# Designing an antibody against a Gcp-like domain-containing protein

The target is a Gcp-like domain-containing protein from Candidatus Woykebacteria.

Target sequence: MKLLIDTREAKVAKITVFKDRKTIAEVVGTSPLITIEKALNKLKLKLTDLDEIDYEKGPGSFTGLKVGAAISNTLNWLLKGKNKFEEPTYE

Starting heavy (HC) and light (LC) chains, each numbered sequentially: VH: QVQLQESGGGLVNLGGSMTLSCVASGFDTVEFIDSWVRQTPEKTLELVAAIYDPLGVIYYPDTLKGRVTISRDNAKKTLYLQMSSLNFEDTALYYCARLKIQNLNFAYWGQGTTVTVSS VL: DIELTQSPPSLPVSLGDQVSISCRSSQSLVRDNGDTSLHWYLQKPGQSPKLVIYKASNRASGVPDRFSGSGSGTDFTLKISRVAAEDLGLYFCSQLTKDQLTFGSGTKLEIK

This is the structural model for those sequences.
Amino acid sequence: MKLLIDTREAKVAKITVFKDRKTIAEVVGTSPLITIEKALNKLKLKLTDLDEIDYEKGPGSFTGLKVGAAISNTLNWLLKGKNKFEEPTYE
Amino acid sequence: QVQLQESGGGLVNLGGSMTLSCVASGFDTVEFIDSWVRQTPEKTLELVAAIYDPLGVIYYPDTLKGRVTISRDNAKKTLYLQMSSLNFEDTALYYCARLKIQNLNFAYWGQGTTVTVSS
Amino acid sequence: DIELTQSPPSLPVSLGDQVSISCRSSQSLVRDNGDTSLHWYLQKPGQSPKLVIYKASNRASGVPDRFSGSGSGTDFTLKISRVAAEDLGLYFCSQLTKDQLTFGSGTKLEIK
Repeated sequence: MKLLIDTREAKVAKITVFKDRKTIAEVVGTSPLITIEKALNKLKLKLTDLDEIDYEKGPGSFTGLKVGAAISNTLNWLLKGKNKFEEPTYE
Repeated sequence: QVQLQESGGGLVNLGGSMTLSCVASGFDTVEFIDSWVRQTPEKTLELVAAIYDPLGVIYYPDTLKGRVTISRDNAKKTLYLQMSSLNFEDTALYYCARLKIQNLNFAYWGQGTTVTVSS
Repeated sequence: DIELTQSPPSLPVSLGDQVSISCRSSQSLVRDNGDTSLHWYLQKPGQSPKLVIYKASNRASGVPDRFSGSGSGTDFTLKISRVAAEDLGLYFCSQLTKDQLTFGSGTKLEIK
């Protein structure tokens, strides 16, 4: 599953979630972080259920694009550092 | 008026376990990642664990995976660090600290609680 | 892993001196959005660290204008134009651009 952060328009955050290239949720708000939380809660997903987090790169608001990029990068860092709960393989 | 107050430090036996607590006051967590950072006797700073509770994401450094658990009780506004299989390298001053999610800078730090591992 | 090497490890000064503290990264710290994730902290004696400079060159709230940060890519400098007594302590840089959040080795600013 993929989450796309669209902050190209100032003070607008559009969050889209895709499964197999198909839109399964789209939520609009003013705060990107709150809107991401709403989108994931609507689908009963955690961030760790996502395979990819990306952001819209433009054209658009300079401040909005910077915010979207920063949040995308931070969430990708958090996902890379997540401990995976792997069931032990017993012999 | 943000305040972070750690507790639960002290003397612990080699191979033992310990739980640290951090009570936060004065603000909402949506813009901050909660973390534990330790300072060794040599003054080296190390990230121990981080949690971004609104999205349910937890980060551990590779060197500490399997021995530490970070958790949060939102009703008590309390962050926890559980550590197990303690060794001498875990002797440090432990801070709770808040990382601003957009810039990834530590904006707020507590006063620290000392953990001393002895034989 | 990205290593941050600070120099010098100890810097004896007189009050009023101009000083520079270096932080060198083993890899570029420029993020995809062009921002630099290099931050500076001061830990005064007996206190917790406090943010001084964020994103290489931006002063944190309440930080005097005698502090400045510069640099890009792998080489970063914190300058203090007129050292005051309240500037003494242990300075750390930090970074997060890839997989790990790491701190520099530290520079102690102290009276000679």

All structures and binding outcomes here are computed predictions, not measurements.

## The light-chain loops

Trial 1 makes LC S37N, and with it the binder is predicted to outbind the starting design. Neither side chain at this CDR-L1 position holds a steady target contact. Elsewhere, HC D62 gains a salt bridge to target K84, but the contacts don't reveal how the two are linked. This design becomes the baseline.

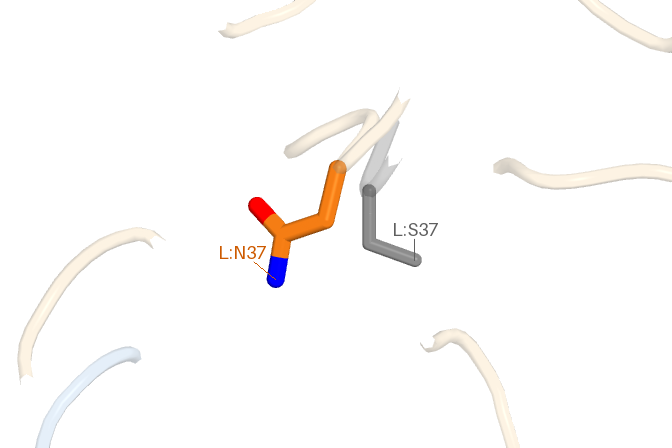
LC S37N, with no target residue near enough to draw; close-ups show old side chains in gray, new ones in orange and target residues in blue. The close-ups each come from a single predicted structure, whose polar contacts are dashed; the text follows the consensus of the predictions, so the two can differ.

Under LC L96A in trial 2, predicted binding is about unchanged. The CDR-L3 leucine rests against target W77, which alanine no longer reaches. HC L47 and LC D99 also lose contacts with W77, and D99 its salt bridge to target K80. These losses cost surprisingly little, and the baseline stays.

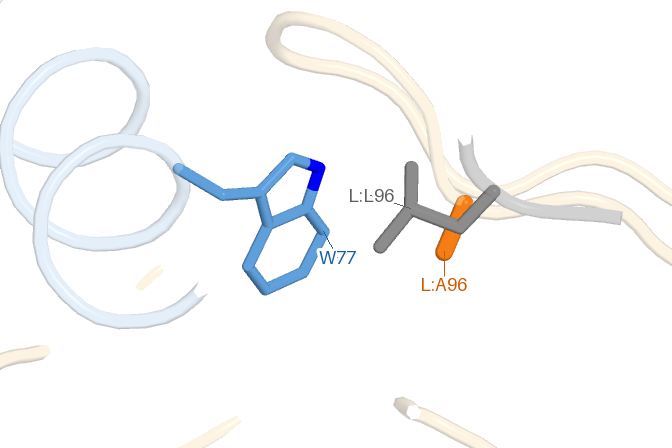
LC L96A beside target W77.

## CDR-H2 and the CDR3 loops

Trial 3 is HC P54L, and its predicted effect on binding is strongly favorable. The CDR-H2 proline only grazes target E37, whereas leucine lies against both E37 and L33, and HC Y52 picks up target L75. Burying more nonpolar surface plausibly outweighs losing the HC D62 salt bridge and LC D99's backbone hydrogen bond to target W77. The substitution joins the baseline.

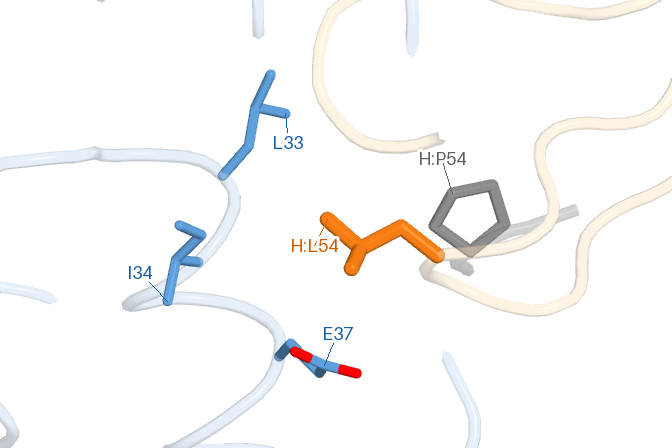
HC P54L with target L33, I34 and E37.

With HC Q102H and LC L101A in place, trial 4 is predicted to underperform the baseline. HC 102 trades target V67 for I71. The LC alanine keeps little of the leucine's contact with target W77, and HC L99 loses that ring too. Thinner packing there may be the cost, though neither substitution is tested alone. Both are dropped.

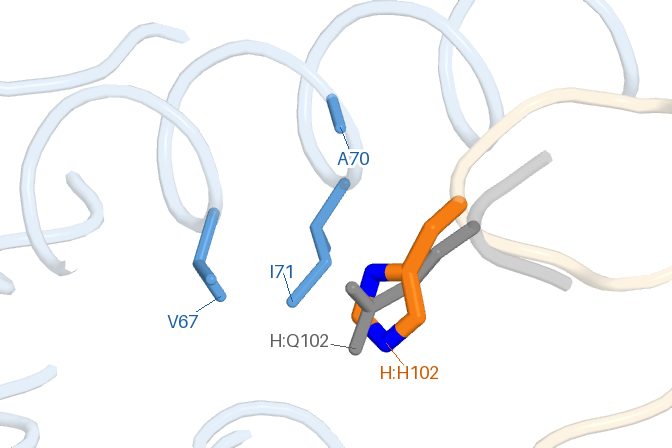
HC Q102H with target V67, A70 and I71.

Under trial 5's pair, HC V57I and LC R31Q, binding is expected to stay about level. Isoleucine meets the same target leucines as valine: L47, L78 and L79. Glutamine hydrogen-bonds to target N73, which arginine only brushed. The binder moves a little, with CDR-H3 gaining some contacts and losing others. Neither substitution is kept.

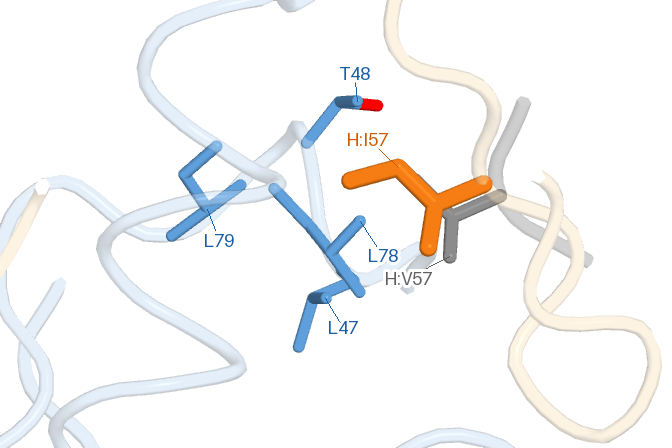
HC V57I among target L47, T48, L78 and L79.

## The CDR1 loops and HC 57

Trial 6, LC N33K, comes out neutral for predicted binding. Asparagine skims target P88 and Y90, while the longer lysine, with the binder slightly repositioned, hydrogen-bonds to the backbone of target K57 and leans on L65. The extra contacts bring no clear benefit, so the baseline stands.

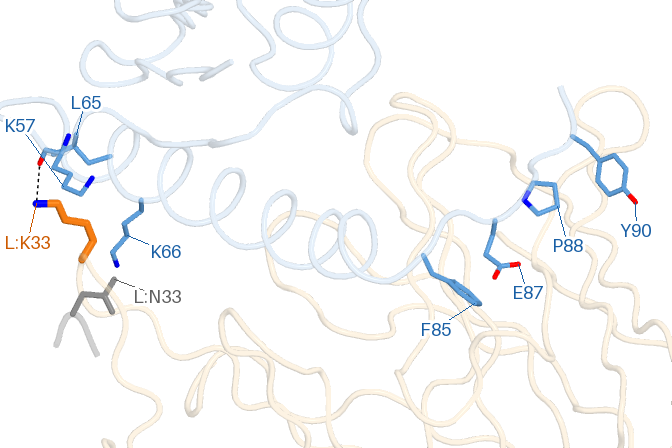
LC N33K with nearby target residues, including K57, L65, P88 and Y90.

With HC V30M in trial 7, the binder is predicted to fall behind the baseline. Valine touches both target L33 and I34, but methionine keeps only I34. A compact, branched side chain seems to fit this hydrophobic spot better than a long, flexible one. Valine stays.

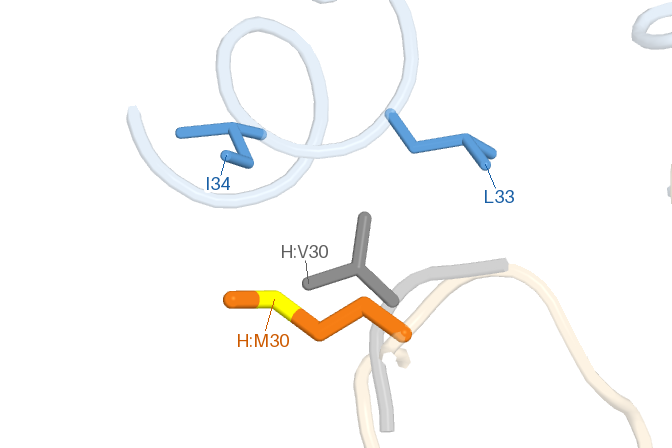
HC V30M against target L33 and I34.

Under HC E31Y in trial 8, the modelled interaction is essentially unaffected. Glutamate hardly reaches target L33, whereas tyrosine lies against it and hydrogen-bonds to target S31. The binder also adjusts its position, which may offset those gains. The substitution is left out.

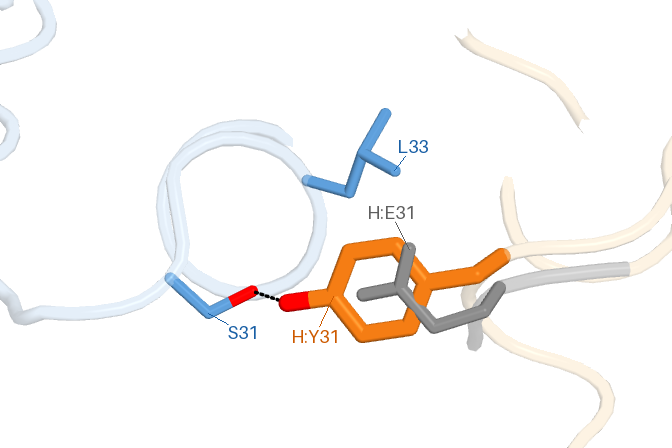
HC E31Y with target S31 and L33.

Trial 9 makes LC D35T, with a neutral predicted effect. Aspartate forms a salt bridge with target K66, and the uncharged threonine finds no steady partner. New contacts may compensate: HC Y60 and K65 reach target F85, and HC D62 pairs with target K84 again. The baseline is unchanged.

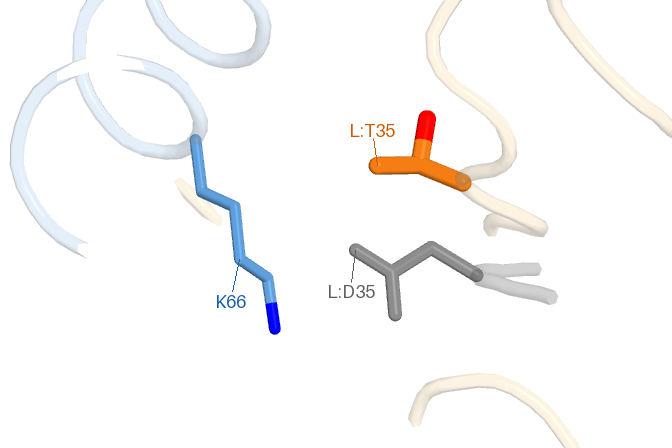
LC D35T beside target K66.

With HC V57W, trial 10 is predicted to bind far worse than the baseline. Valine nestles among target L47, L78 and L79. Tryptophan retains only L78, and the binder docks differently. Since isoleucine fits here, the large ring is probably too bulky. It is discarded.

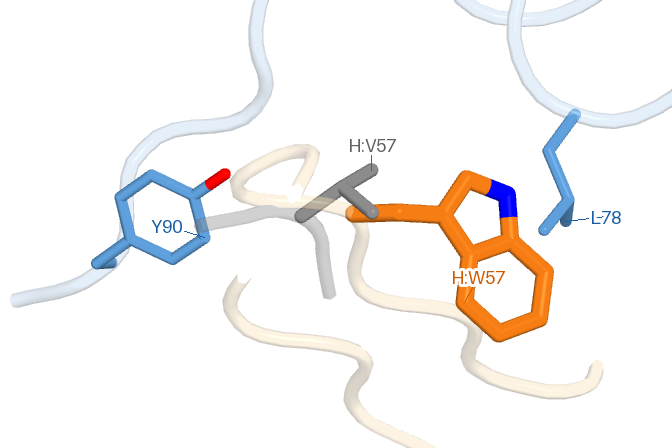
HC V57W with target L78 and Y90, the old binder overlaid on the new pose.

## Around the target's W77 helix

Under HC L99F and LC L96F in trial 11, the predicted interaction is favored. HC 99 gives up target W77 and only brushes T74, while LC 96 extends from W77 alone to N73, T74 and W77. As the binder resettles, HC I101 gains target I71 but loses L33 and its hydrogen bond to T74, and HC L104 moves from T74 to A70.

The LC ring's broader coverage of the helix is a plausible cause, but the credit can't be divided. Both substitutions enter the baseline.

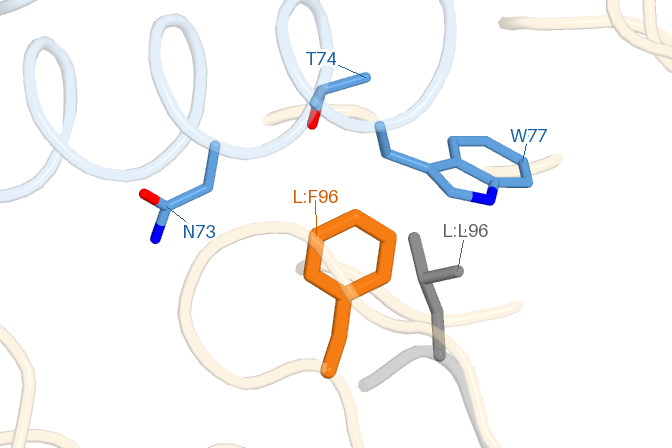
LC L96F against target N73, T74 and W77.

Trial 12, LC D99S, has a neutral effect on predicted binding. Aspartate touches target N76, W77 and K80, forming a salt bridge with the lysine. Serine gives up that bridge but hydrogen-bonds to the backbone of target N73 and, through its own backbone, to K80. The polar exchange looks even, and aspartate stays.

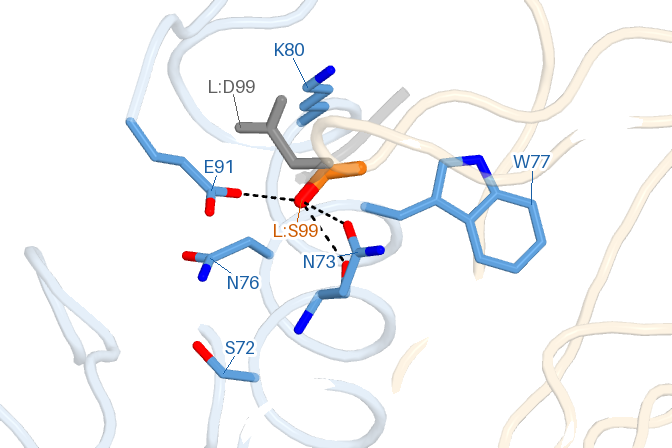
LC D99S with nearby target residues, including N73, N76, W77 and K80.

With HC I33V and LC N33D, trial 13 appears to match the baseline in modelled binding. The smaller valine preserves contact with target L78. LC 33, touching target L65 in this baseline, now only skirts K66 and A69, while HC A50 and F99 reach target W77. Neither substitution carries forward.

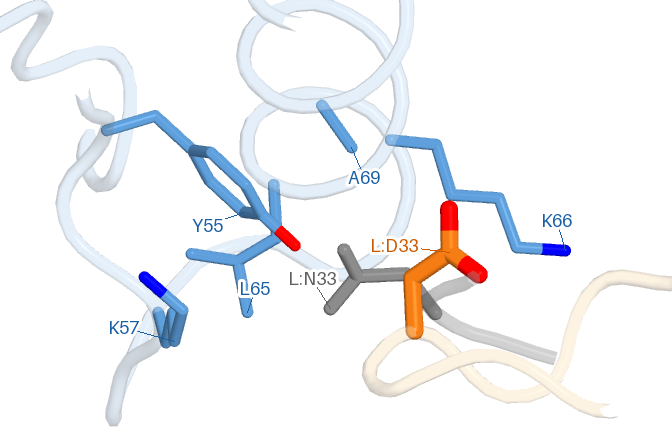
LC N33D near target Y55, K57, L65, K66 and A69.

## CDR-H2 and CDR-L3 in detail

Under HC Y52R in trial 14, predicted binding is strongly disfavored. Tyrosine spans target L33, L75 and L78. Arginine keeps L33 and forms a salt bridge with target E37, but abandons the other two leucines. HC V30 and L54 also lose target L33, and HC L55 loses I36. An ion pair seems a poor replacement for this hydrophobic cluster, so tyrosine stays.

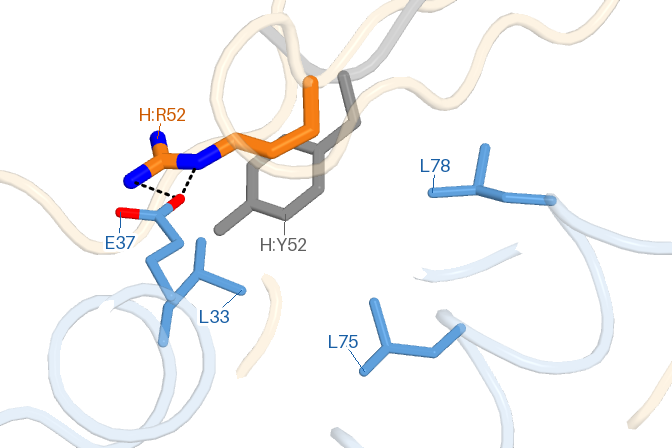
HC Y52R with target L33, E37, L75 and L78.

Trial 15 is LC F96Y, and the predicted effect is unfavorable. Tyrosine keeps phenylalanine's contacts with target N73, T74 and W77 and adds hydrogen bonds to the backbone of the first two. However, HC Y59 loses target L78, HC K65 loses F85, and LC N33 loses L65. Accommodating the hydroxyl may cost more than its bonds return. Phenylalanine is retained.

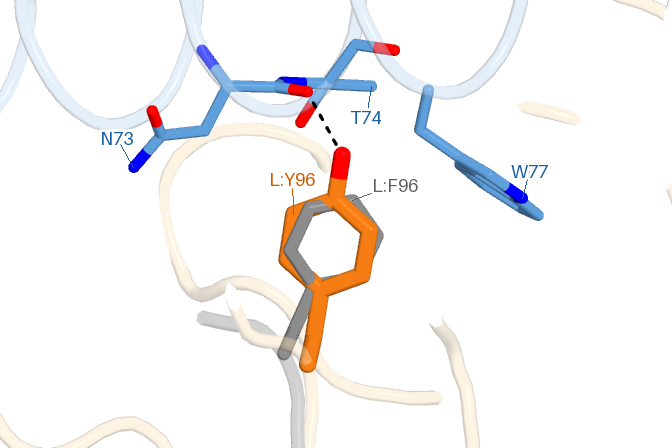
LC F96Y against target N73, T74 and W77.

With HC L54E and HC I101V, trial 16 is expected to bind less well than the baseline. Glutamate loses the leucine's contact with target L33 and scarcely meets E37, a like charge. HC Y52 loses L33 as well. Valine keeps target I71 and T74, adding L33 and a backbone hydrogen bond to T74. Given trial 3, position 54 is the likelier cause, though it isn't isolated. Both are dropped.

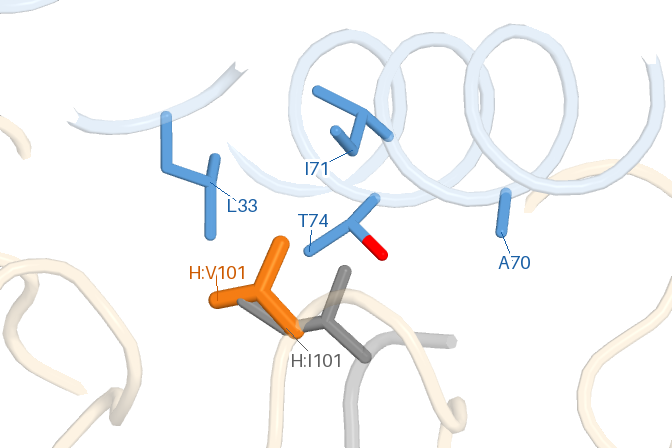
HC I101V with target L33, A70, I71 and T74.

Under HC I58N in trial 17, predicted binding holds about steady. Both side chains make only glancing contact near target L78 and K82. HC Y60 gains target N83 and a backbone hydrogen bond with G81, while HC K65 loses F85. The position looks peripheral, and the baseline stays.

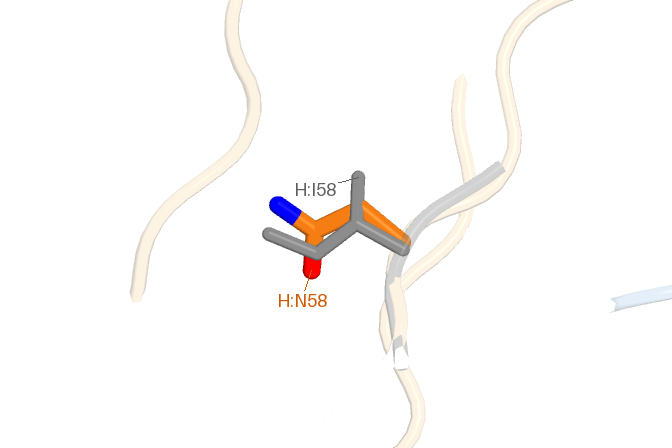
HC I58N, with no target residue near enough to draw.

Trial 18, LC D99E, registers as neutral for predicted binding. The longer glutamate preserves aspartate's contacts, including the salt bridge to target K80, and adds backbone hydrogen bonds to target N73 and K80. Meanwhile, HC V30 loses target L33 and LC N33 loses L65. The substitution is not adopted.

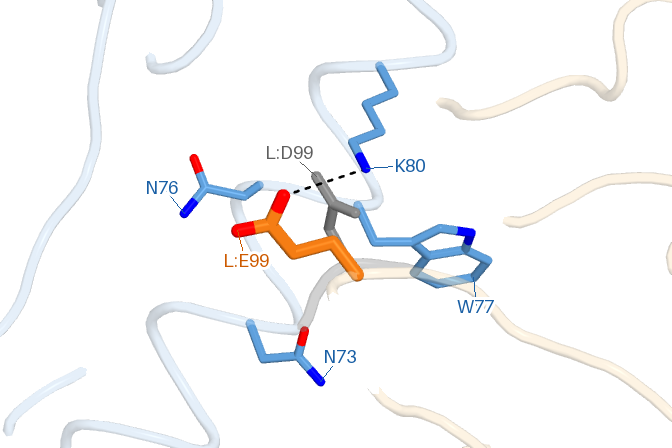
LC D99E with target N73, N76, W77 and K80.

## What this target wants

The best design comes from trial 11 and carries LC S37N, HC P54L, HC L99F and LC L96F. It is predicted to bind far better than the start, with a confidently modelled interface.

Final sequences: VH: QVQLQESGGGLVNLGGSMTLSCVASGFDTVEFIDSWVRQTPEKTLELVAAIYDLLGVIYYPDTLKGRVTISRDNAKKTLYLQMSSLNFEDTALYYCARFKIQNLNFAYWGQGTTVTVSS VL: DIELTQSPPSLPVSLGDQVSISCRSSQSLVRDNGDTNLHWYLQKPGQSPKLVIYKASNRASGVPDRFSGSGSGTDFTLKISRVAAEDLGLYFCSQFTKDQLTFGSGTKLEIK

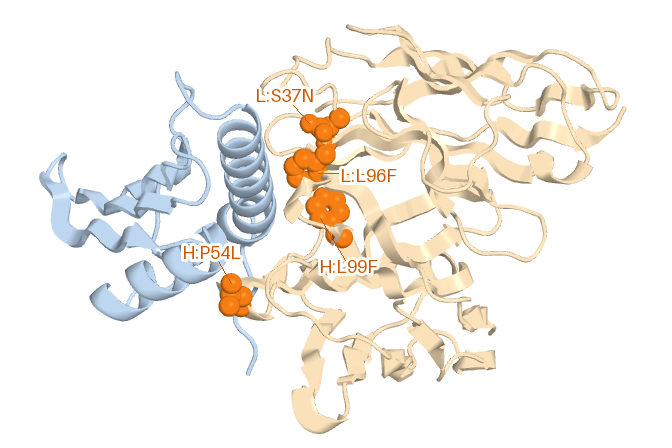
The final complex, with the target in pale blue, the binder in pale orange and side chains that differ from the start as orange spheres.

Above all, the predictions favor well-fitted hydrophobic side chains against the target surface formed by L33, I34, L47, L75 and L78. That means valine at HC 30, tyrosine at HC 52, leucine at HC 54, and valine or isoleucine at HC 57, with the untested HC L55 alongside.

Around target N73, T74 and W77, they favor phenylalanine at LC 96, introduced together with HC F99, and probably leucine at LC 101. Asparagine at LC 37 is favored for reasons the contacts leave unexplained.

The polar positions are more forgiving. LC 33, 35 and 99 accept other polar side chains, and neither salt bridge, to target K66 or K80, appears essential.

The predictions argue against charge at HC 52 and probably HC 54, tryptophan at HC 57, methionine at HC 30, and tyrosine at LC 96. On this target, an added hydrogen bond or salt bridge is not expected to help when it comes at the expense of packing.